# Editing an antibody Fv against a Sphingomonadaceae ECF-type sigma factor

The binder covered a mostly helical surface of an ECF-type sigma factor from Sphingomonadaceae, where exposed leucines and isoleucines lay among arginines and acidic residues. All structures and outcomes described here were computed, and none was measured.

Target sequence: MNDSHDPALLERLEDALLRLPRIQRDIFLAVRLDALSYGEIAERTGLTKRQVERLFAKALGNFSRNLRDPLRQRWRRWLR

Starting Fv: VH: QVQLVQSGAEVKKPGASVKVSCKASGYIFILYYMHWVRQAPGQGLEWMGRIDPEDGETKYAPRLQDRVTMTRDTSTSTVYMELSSLRSEDTAVYYCARTLEYVPDLYWGQGTTVTVSS VL: DVVMTQSPLSLPVTLGQPASISCKSSQSLVRSNGQTDLHWFQQRPGQSPRRLIYKVSNRASGVPDRFSGSGSGTDFTLKISRVEAEDVGVYYCMQNFQLPWTFGQGTRLEIK

Structure prediction before any mutation:
């Protein structure tokens, strides 16, 4: 899962991120891909630094859950 | 690093159409909005619209909505802006710009000069 | 649409002296959470616009501290404490409070 050029891995990562609420996704991307500090994000969003930290923690937890439980697998469980 | 590389300069006659491309790299293409902004010679910036590359959803400036179409190709990480029924006042530099919705952080392409002349 | 009005449109300044640019919006840009959706961009000659200041007063990464922004509601100001040769270009305010995004006319800063 460490090869960022693997198309199947990238698709799974994208799906996991797309299933995040938009604000959580934006904060996750700002921190992890765009390398913005929590302070910079707070200033741009109008949130407190603590709110940004909490939303990032939520985003990380939800992202991890989405990776472990792909949409296709969750769909199949519900169809039973 | 984020890069937005746009197609080359175009010369068009009034009434024609132009399609400008913007190829993205250095980030996850479908997760960020792409905006288009133009600048006529010696003038300010005008927002044309934006596209969500994930599903292709668009929002257009009301002044242009009858003539502008934005599309994307996720397999090549490229967005396109097409402007039809060109007029001389459409002569401008056309920019793509990438940003998030909640965390504004615009990265701009290099610009594409479109000249409309008879 | 929100109309953004800049003044002056042309601003000749002596090197090392301060510069001040005004931007006024036709309506308040203040969100219910108190944040204000007013931003500043710099466009150097022959270049694409670059980010300068977000949300009235927050300098973007890599922007020197001689740039500062202030204002509230509908009246905003960009200041350069000591103008340097590299500051030549056009400065735009922009609102993303609502679609369509709208920009000020631009202020062309030149060295006397």
């Amino acid at each position: 899962m460490n090869d960022s050029h693997d198309p199947a891995l990238l698709e799974r990562l994208e799906d996991a991120l797309l299933r995040l609420p938009r604000i959580q996704r934006d904060i996750f991307l700002a921190v992890r891909l765009d390398a913005l500090s929590y302070g910079e994000i707070a200033e741009r969003t109008g949130l407190t630094k603590r709110q940004v930290e909490r939303l990032f923690a939520k985003a990380l937890g939800n992202f991890s859950r989405n990776l472990r439980d792909p949409l296709r697998q969750r769909w199949r469980r519900w169809l039973r | 690093q984020v890069q937005l590389v746009q197609s080359g300069a175009e010369v068009k006659k009034p009434g024609a159409s132009v399609k400008v491309s913007c190829k993205a790299s250095g980030y996850i293409f479908i997760l960020y909005y792409m905006h288009w902004v133009r600048q006529a010679p010696g003038q300010g910036l005008e927002w044309m619209g934006r596209i969500d590359p994930e599903d292709g959803e668009t929002k257009y400036a009301p002044r242009l909505q009858d003539r502008v179409t934005m599309t994307r190709d996720t397999s090549t990480s490229t967005v396109y802006m097409e402007l039809s029924s060109l007029r001389s006042e459409d002569t401008a530099v056309y920019y793509c710009a990438r940003t998030l919705e909640y965390v504004p952080d615009l990265y701009w392409g290099q610009g594409t000069t479109v000249t409309v002349s008879s | 649409d929100v109309v953004m009005t800049q003044s002056p449109l042309s601003l000749p300044v002596t090197l090392g002296q301060p510069a001040s640019i005004s931007c006024k919006s036709s309506q308040s840009l203040v969100r219910s959470n108190g944040q204000t959706d007013l931003h500043w961009f710099q466009q150097r000659p022959g270049q694409s616009p670059r980010r300068l200041i977000y949300k009235v007063s927050n300098r973007a990464s890599g922007v020197p501290d001689r740039f500062s922004g202030s204002g509230s509601g509908t009246d905003f100001t960009l200041k350069i404490s000591r103008v340097e040769a590299e500051d030549v270009g056009v400065y735009y305010c922009m609102q993303n409070f609502q679609l369509p995004w709208t920009f000020g006319q631009g202020t062309r800063l030149e060295i006397k």

HC and LC mark the binder's heavy and light chains, and residues without either label belong to the target. Numbering is sequential along each chain.

At the start, CDR-H1 lay on a patch formed by target Leu17, Leu18, Leu29 and Leu33. CDR-H3 ran from Arg22 past Asp26 to Arg44, and the LC met the stretch from Glu40 to Gly46. Each mutant was made from, and compared with, the best design so far.

## HC I28F+E101R

Once HC I28F+E101R was introduced, the binder was predicted to bind more tightly. In CDR-H1, HC Phe28 kept the isoleucine's contacts with Glu14 and Leu33 and also reached Leu17, suggesting fuller coverage of the leucine patch. In CDR-H3, HC Arg101 gave up the glutamate's salt bridge to Arg22 but kept the backbone hydrogen bond to Asp26. Both edits were carried forward, their separate effects unknown.

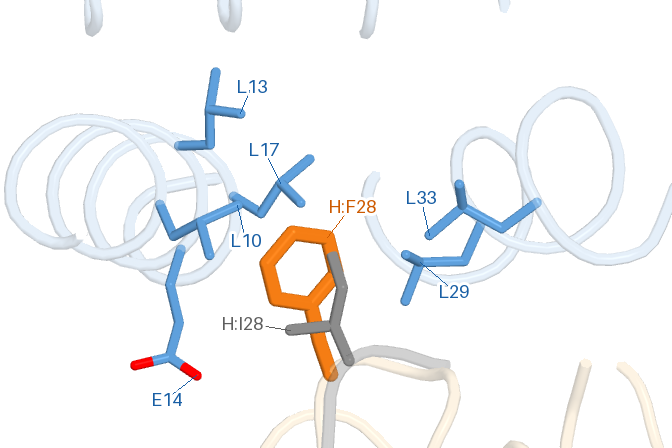
HC I28F is shown near target Glu14, Leu17 and Leu33, with the old side chain gray, the new one orange and target residues blue. The close-ups each come from a single predicted structure, whose polar contacts are dashed; the text counts only contacts that most of the models share.

## HC E54D+V103I + LC V30L

HC E54D+V103I + LC V30L was of interest because it improved predicted binding. HC Ile103, one carbon larger than valine, stayed against Asp26, Ile41 and Arg44 and exchanged Ala30 for Thr45. In CDR-H2, HC Asp54 remained on Leu18 and paired with Arg80 in place of Arg25. LC residue 30 had no stable contact in either form. Nearby, HC Leu31 gained a backbone hydrogen bond to Arg22, which lost its salt bridge with HC Asp52. All three edits were kept.

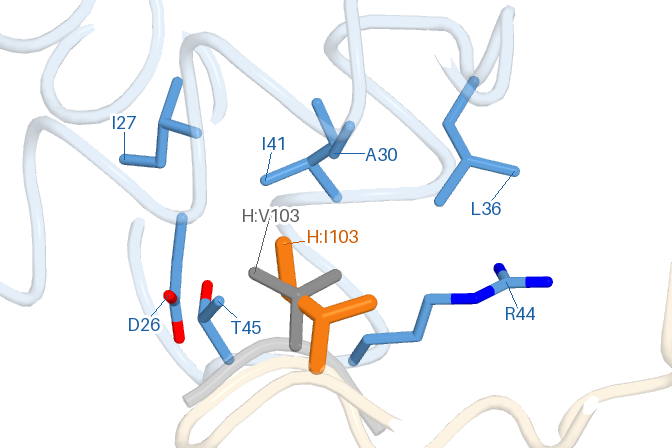
HC V103I is shown with target Asp26, Ile41, Arg44 and Thr45.

## HC Y32R+Y33A+L100M

HC Y32R+Y33A+L100M rendered the binder far less potent in predicted binding. Previously, HC Tyr32 had hydrogen-bonded to Asp34 and shared Leu29 with HC Leu100, while HC Tyr33 grazed Arg22. The mutant could not be placed reliably on the target, so no new contacts could explain the loss. It was discarded.

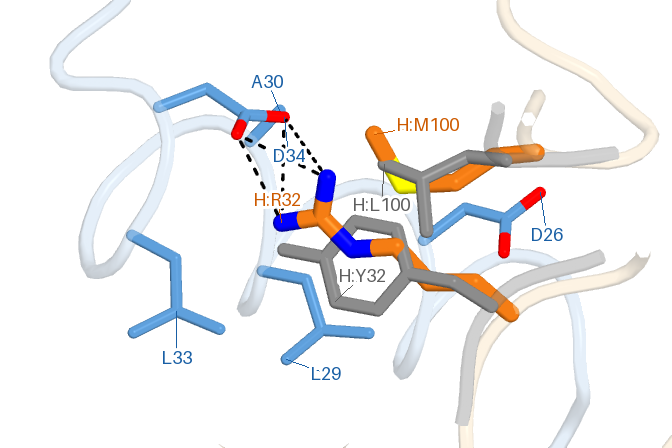
HC L100M+Y32R is shown with target Asp26, Leu29 and Asp34.

## HC G26Y+Y32W+Y102F+D105W

In silico, HC G26Y+Y32W+Y102F+D105W lowered affinity sharply and was not kept. HC Asp105 had formed a salt bridge with Arg44, which the tryptophan only brushed. HC Trp32 reached Leu33 but lacked the tyrosine's hydrogen bond to Asp34. HC Phe102 kept its backbone bond to Asp26 without packing there, and HC residue 26 still made no lasting contact. The added ring surface apparently could not replace the lost polar interactions.

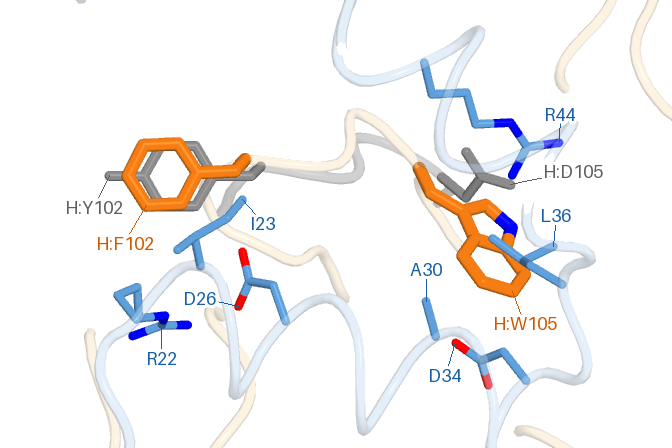
HC Y102F+D105W is shown with target Arg22, Asp26, Asp34 and Arg44.

## HC Y102N+I103N

Mutant HC Y102N+I103N, assessed against the target, showed a large loss in computed affinity. HC Tyr102 had covered Arg22, Ile23 and Asp26, and HC Ile103 had spanned Asp26, Ile41, Arg44 and Thr45. The binder now adopted a different pose, with HC Asn102 grazing Asp34 and HC Asn103 hydrogen-bonded to Asn2. Two small polar side chains probably offered too little nonpolar surface to anchor CDR-H3. Neither was retained.

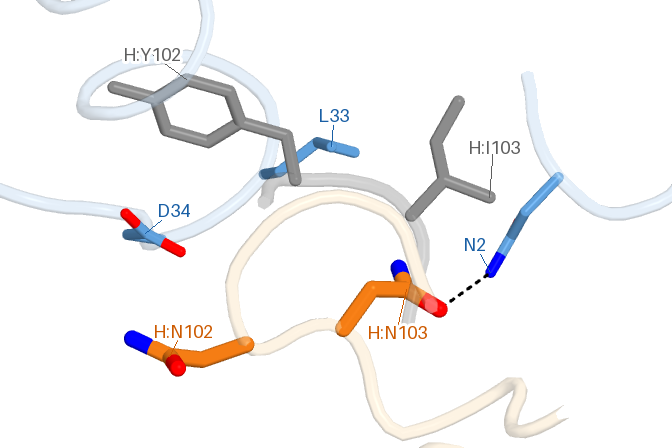
HC I103N+Y102N is shown with target Asn2, Leu33 and Asp34, with the old binder laid onto the new pose.

## HC R101W+P104S + LC N58G

HC R101W+P104S + LC N58G was predicted to be strongly unfavorable for binding. HC Trp101 kept the backbone bond to Asp26 but left Arg22, and HC Ser104 lost the proline's contact with Arg44. LC residue 58 only skimmed Glu43 in either form. HC Ile103 also came away from Ile41, perhaps because the loop was less constrained without proline. The edits were dropped.

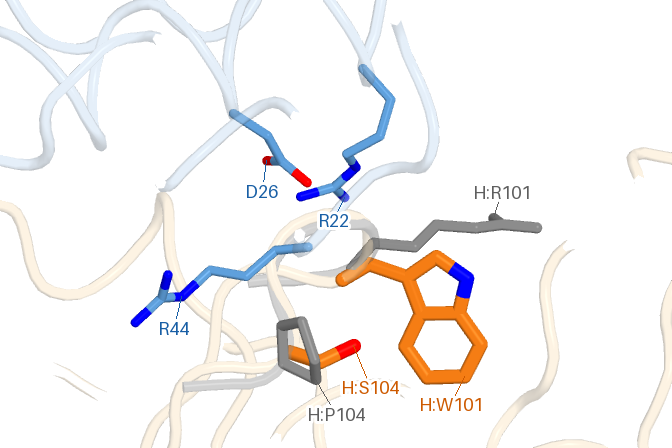
HC R101W+P104S is shown with target Arg22, Asp26 and Arg44.

## HC D105Y + LC Y54R

With HC D105Y + LC Y54R in place, the binder was expected to bind much more loosely. HC Tyr105 still touched Arg44 but could not form the aspartate's salt bridge. In the framework, LC Tyr54 had hydrogen-bonded to Glu43 and Arg44, whereas LC Arg54 paired with Glu43 and put a positive charge beside Arg44. Removing an acid while adding a base plausibly left Arg44 poorly accommodated. The best design so far stood.

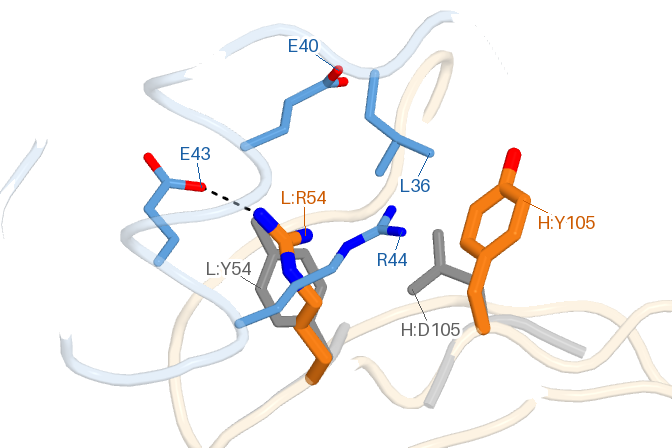
LC Y54R + HC D105Y is shown with target Glu43 and Arg44.

## LC R59Y+S61K+N96D+P100L

LC R59Y+S61K+N96D+P100L merited attention because it improved modelled binding. In CDR-L2, LC Tyr59 brushed Glu43, where the arginine had made no stable contact, and LC residue 61 moved its marginal contact from Arg44 to Glu40. Neither CDR-L3 position engaged the target before or after.

Elsewhere, HC Ile103 traded Arg44 for Ile27, and HC Pro104 gained a backbone hydrogen bond to Arg44. HC Asp105 left Arg44 and sat near the like-charged Asp34. These mixed changes did not clearly explain the gain, which may have been indirect. All four edits were carried forward.

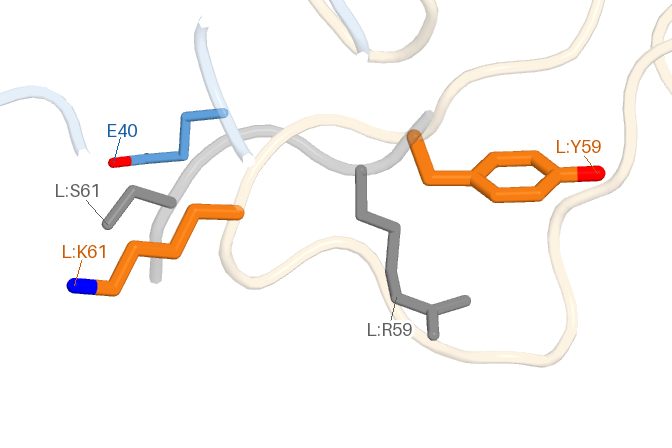
LC S61K+R59Y is shown with target Glu40.

## HC I30T+L31N+P104F + LC Y59R

HC I30T+L31N+P104F + LC Y59R made the Fv a much weaker predicted binder and was rejected. The pose shifted, and although HC Thr30 added hydrogen bonds to Glu14, HC Asn31 lost the leucine's contact with Leu17 and its backbone bond to Arg22. HC Phe104 kept the backbone bond to Arg44 without the proline's packing, and the restored LC Arg59 no longer brushed Glu43. Polar side chains may have been a poor match for the leucine patch.

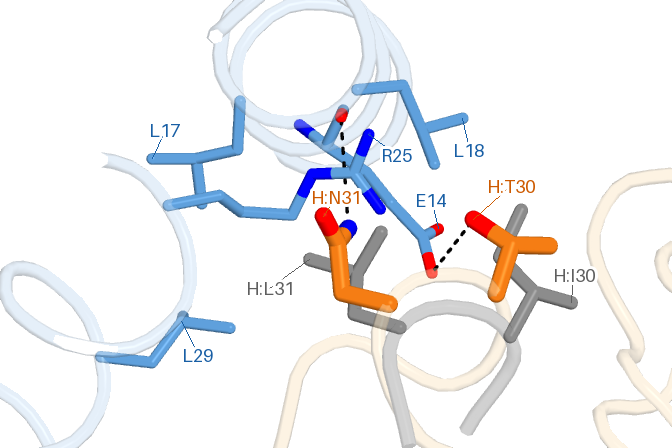
HC L31N+I30T is shown with target Glu14, Leu17, Leu18 and Leu29.

## HC I30N+L100Y + LC K55Y

In silico, HC I30N+L100Y + LC K55Y reduced affinity and was set aside. HC Asn30 hydrogen-bonded to Glu14 but gave up Leu18. HC Tyr100 added contact with Ala30 and a hydrogen bond to Asp34, while LC Tyr55 lay on Arg44 and Thr45 as the lysine had. HC Asp105 regained its salt bridge to Arg44. However, HC Ile103 left Ile41, and the backbone bonds from HC Leu31 and HC Pro104 disappeared, possibly outweighing the gains.

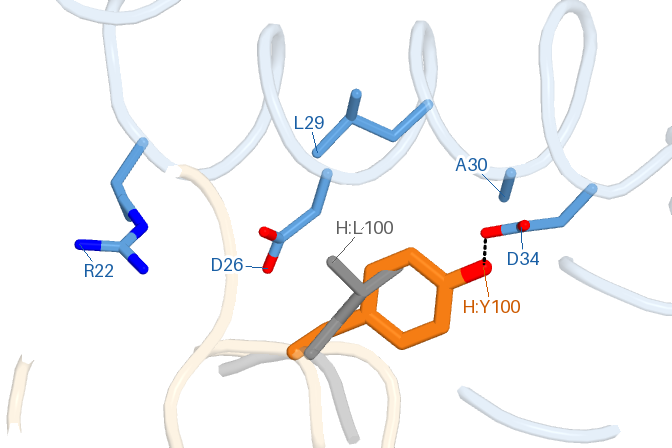
HC L100Y is shown with target Asp26, Leu29, Ala30 and Asp34.

## HC Y32R+L100F+R101K + LC Q35L

Mutant HC Y32R+L100F+R101K + LC Q35L gave a large drop in predicted affinity. HC Arg32 formed a salt bridge with Asp34 but lost the tyrosine's packing on Leu29. HC Phe100 extended to Ala30 and Asp34, and HC Lys101 reproduced the arginine's contacts. In CDR-L1, LC Leu35 lacked the glutamine's hydrogen bond to the Gly46 backbone. The new charge pair seemingly did not offset these losses, and the edits were not kept.

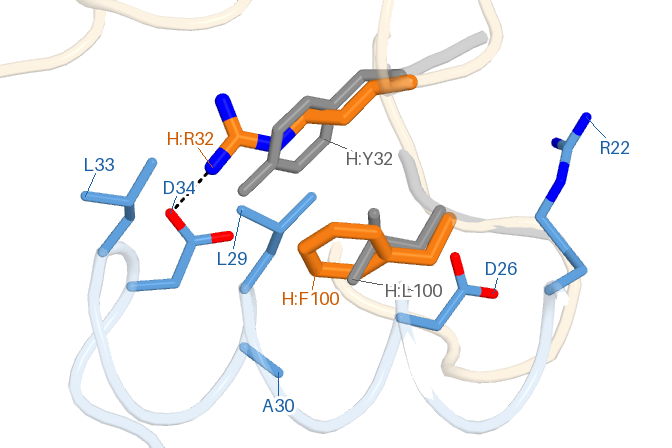
HC L100F+Y32R is shown with target Leu29, Ala30 and Asp34.

## HC Y32M+L100V + LC Q35R+Y54H

HC Y32M+L100V + LC Q35R+Y54H was computed to be highly unfavorable for binding and was discarded. It replaced the hydrogen-bond partners HC Tyr32, LC Gln35 and LC Tyr54, which had engaged Asp34, Gly46 and Arg44, respectively. It also shortened HC Leu100, which had rested on Asp26 and Leu29. No dependable pose emerged, so the cause remained uncertain.

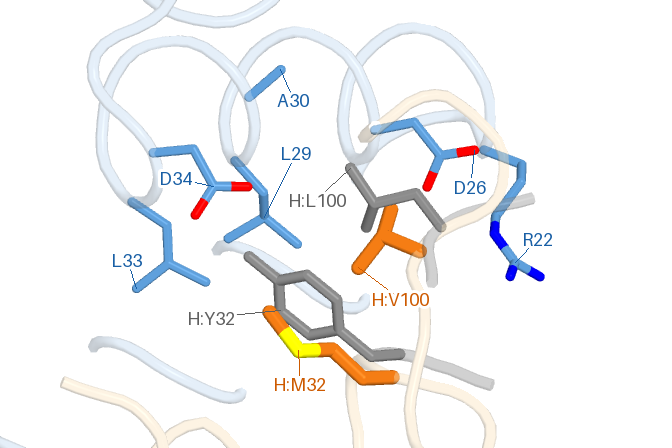
HC Y32M+L100V is shown with target Asp26, Leu29 and Asp34.

## HC L31G+Y33S+L100I+I103L

Once HC L31G+Y33S+L100I+I103L was introduced, predicted binding became far looser. The first two edits removed bulk that had covered the leucine patch and Arg22. The other two kept side-chain size but altered branching next to Asp26. Either change could have disturbed packing, but the mutant's placement was too uncertain to tell. The best design so far was unchanged.

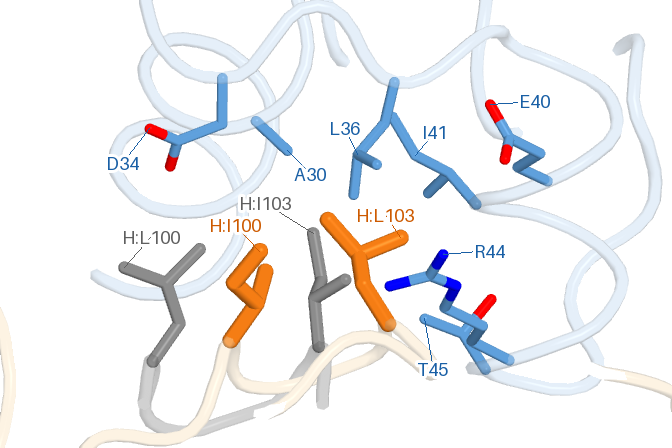
HC I103L+L100I is shown with target Ala30, Ile41 and Thr45, with the mutant laid onto the earlier design's pose.

## LC K55D+Y59H

LC K55D+Y59H was of interest because it greatly impaired predicted binding. LC Lys55 had lain against Arg44 and Thr45, whereas the shorter aspartate only grazed Glu43 and Arg44. LC His59 lost the tyrosine's light contact with Glu43. LC Tyr54 switched its hydrogen bond from Arg44 to Glu43, and LC Arg51 came near the like-charged Arg44. The new acid formed no salt bridge and may have been repelled by Glu43. Neither edit was retained.

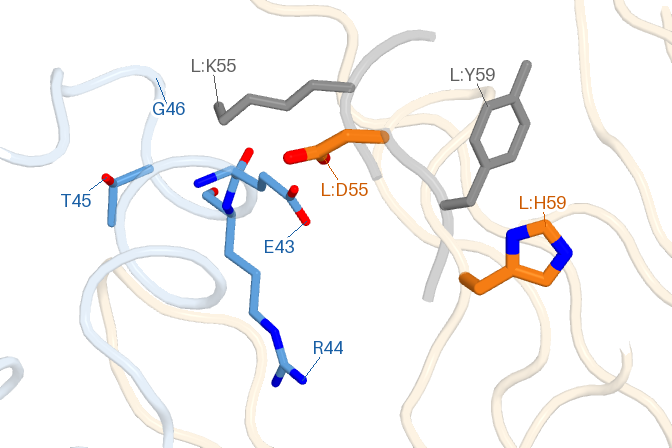
LC K55D+Y59H is shown with target Glu43, Arg44 and Thr45.

## HC L31V+I103V+D105F + LC N58H

HC L31V+I103V+D105F + LC N58H rendered the binder much less potent in modelled binding and was dropped. HC Val31 stayed on the leucine patch but lost the backbone bond to Arg22, and HC Val103 touched Ala30 in place of Ile27. HC Phe105 removed the like-charge pairing with Asp34 and reached Leu36, while LC His58 remained on Glu43. These modest changes did not account for the size of the loss.

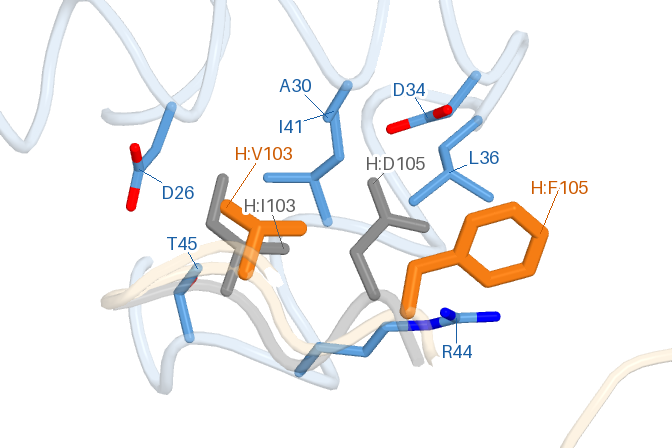
HC I103V+D105F is shown with target Ala30, Asp34, Leu36 and Ile41.

## HC F28I+L31F+D54E+I103V

In silico, HC F28I+L31F+D54E+I103V lowered affinity and was not adopted. Three edits restored starting residues: HC Ile28 lost Met1, Leu13 and Leu17, HC Glu54 gained salt bridges to Arg22 and Arg25, and HC Val103 kept the isoleucine's partners. HC Phe31 added Glu14 and Arg25 but lost the backbone bond to Arg22. HC Ile30 also left Glu14, and HC Leu100 left Leu29. Lost packing may have mattered more than the extra salt bridges.

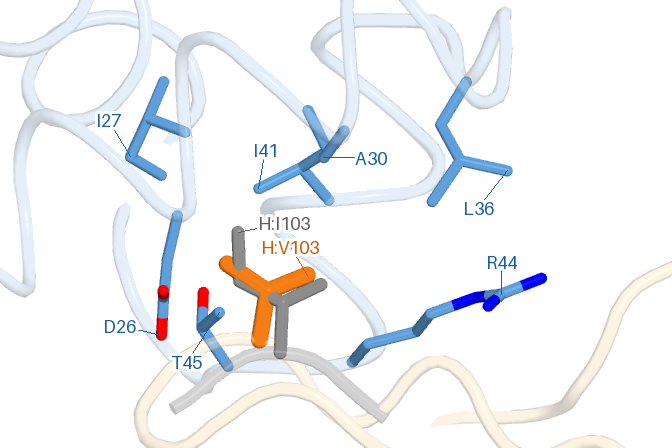
HC I103V is shown with target Asp26, Ile27, Ile41 and Thr45.

## The resulting design and the target's preferences

The best design overall combined HC I28F+E54D+E101R+V103I with LC V30L+R59Y+S61K+N96D+P100L. Its predicted binding was far better than at the start, and its interface was modelled with confidence.

Final Fv: VH: QVQLVQSGAEVKKPGASVKVSCKASGYFFILYYMHWVRQAPGQGLEWMGRIDPDDGETKYAPRLQDRVTMTRDTSTSTVYMELSSLRSEDTAVYYCARTLRYIPDLYWGQGTTVTVSS VL: DVVMTQSPLSLPVTLGQPASISCKSSQSLLRSNGQTDLHWFQQRPGQSPRRLIYKVSNYAKGVPDRFSGSGSGTDFTLKISRVEAEDVGVYYCMQDFQLLWTFGQGTRLEIK

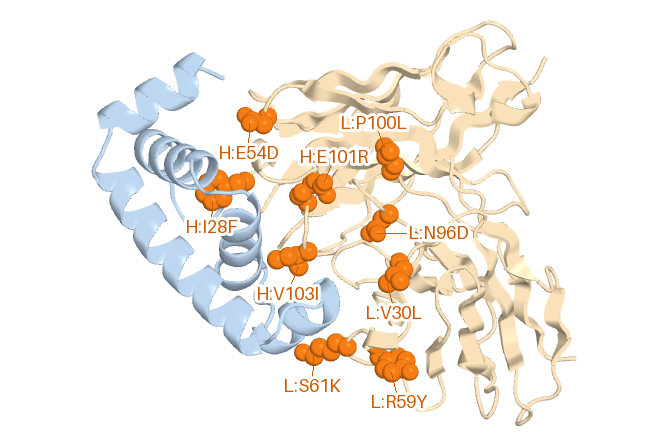
The whole final complex is shown with the target pale blue, the binder pale orange and the side chains that differ from the start as orange spheres.

Because no edit was tested alone, preferences at single positions remained inferences. The predictions favored nonpolar cover for the leucine patch, with a ring at HC Phe28 and aliphatic side chains at HC Ile30 and HC Leu31. At its edge, HC Tyr32 combined packing with a hydrogen bond to Asp34, which also paired with HC Arg98. In CDR-H3, they favored HC Leu100 on Leu29, aromatic HC Tyr102 on Arg22 and Ile23, and branched HC Ile103 against Ile27 and Ile41. Backbone bonds from HC residues 101 and 102 held Asp26. The Arg44 to Gly46 stretch was best served by rigid HC Pro104, long LC Lys55 and hydrogen bonds from LC Tyr54 and LC Gln35.

The predictions disfavored mutants with small polar residues at HC 30, 31, 102 or 103, any tested replacement of HC Tyr32 or HC Leu100, an aromatic at HC 105, arginine at LC 54 or aspartate at LC 55. Despite the target's many charges, they generally favored preserving close packing and existing hydrogen bonds over adding salt bridges.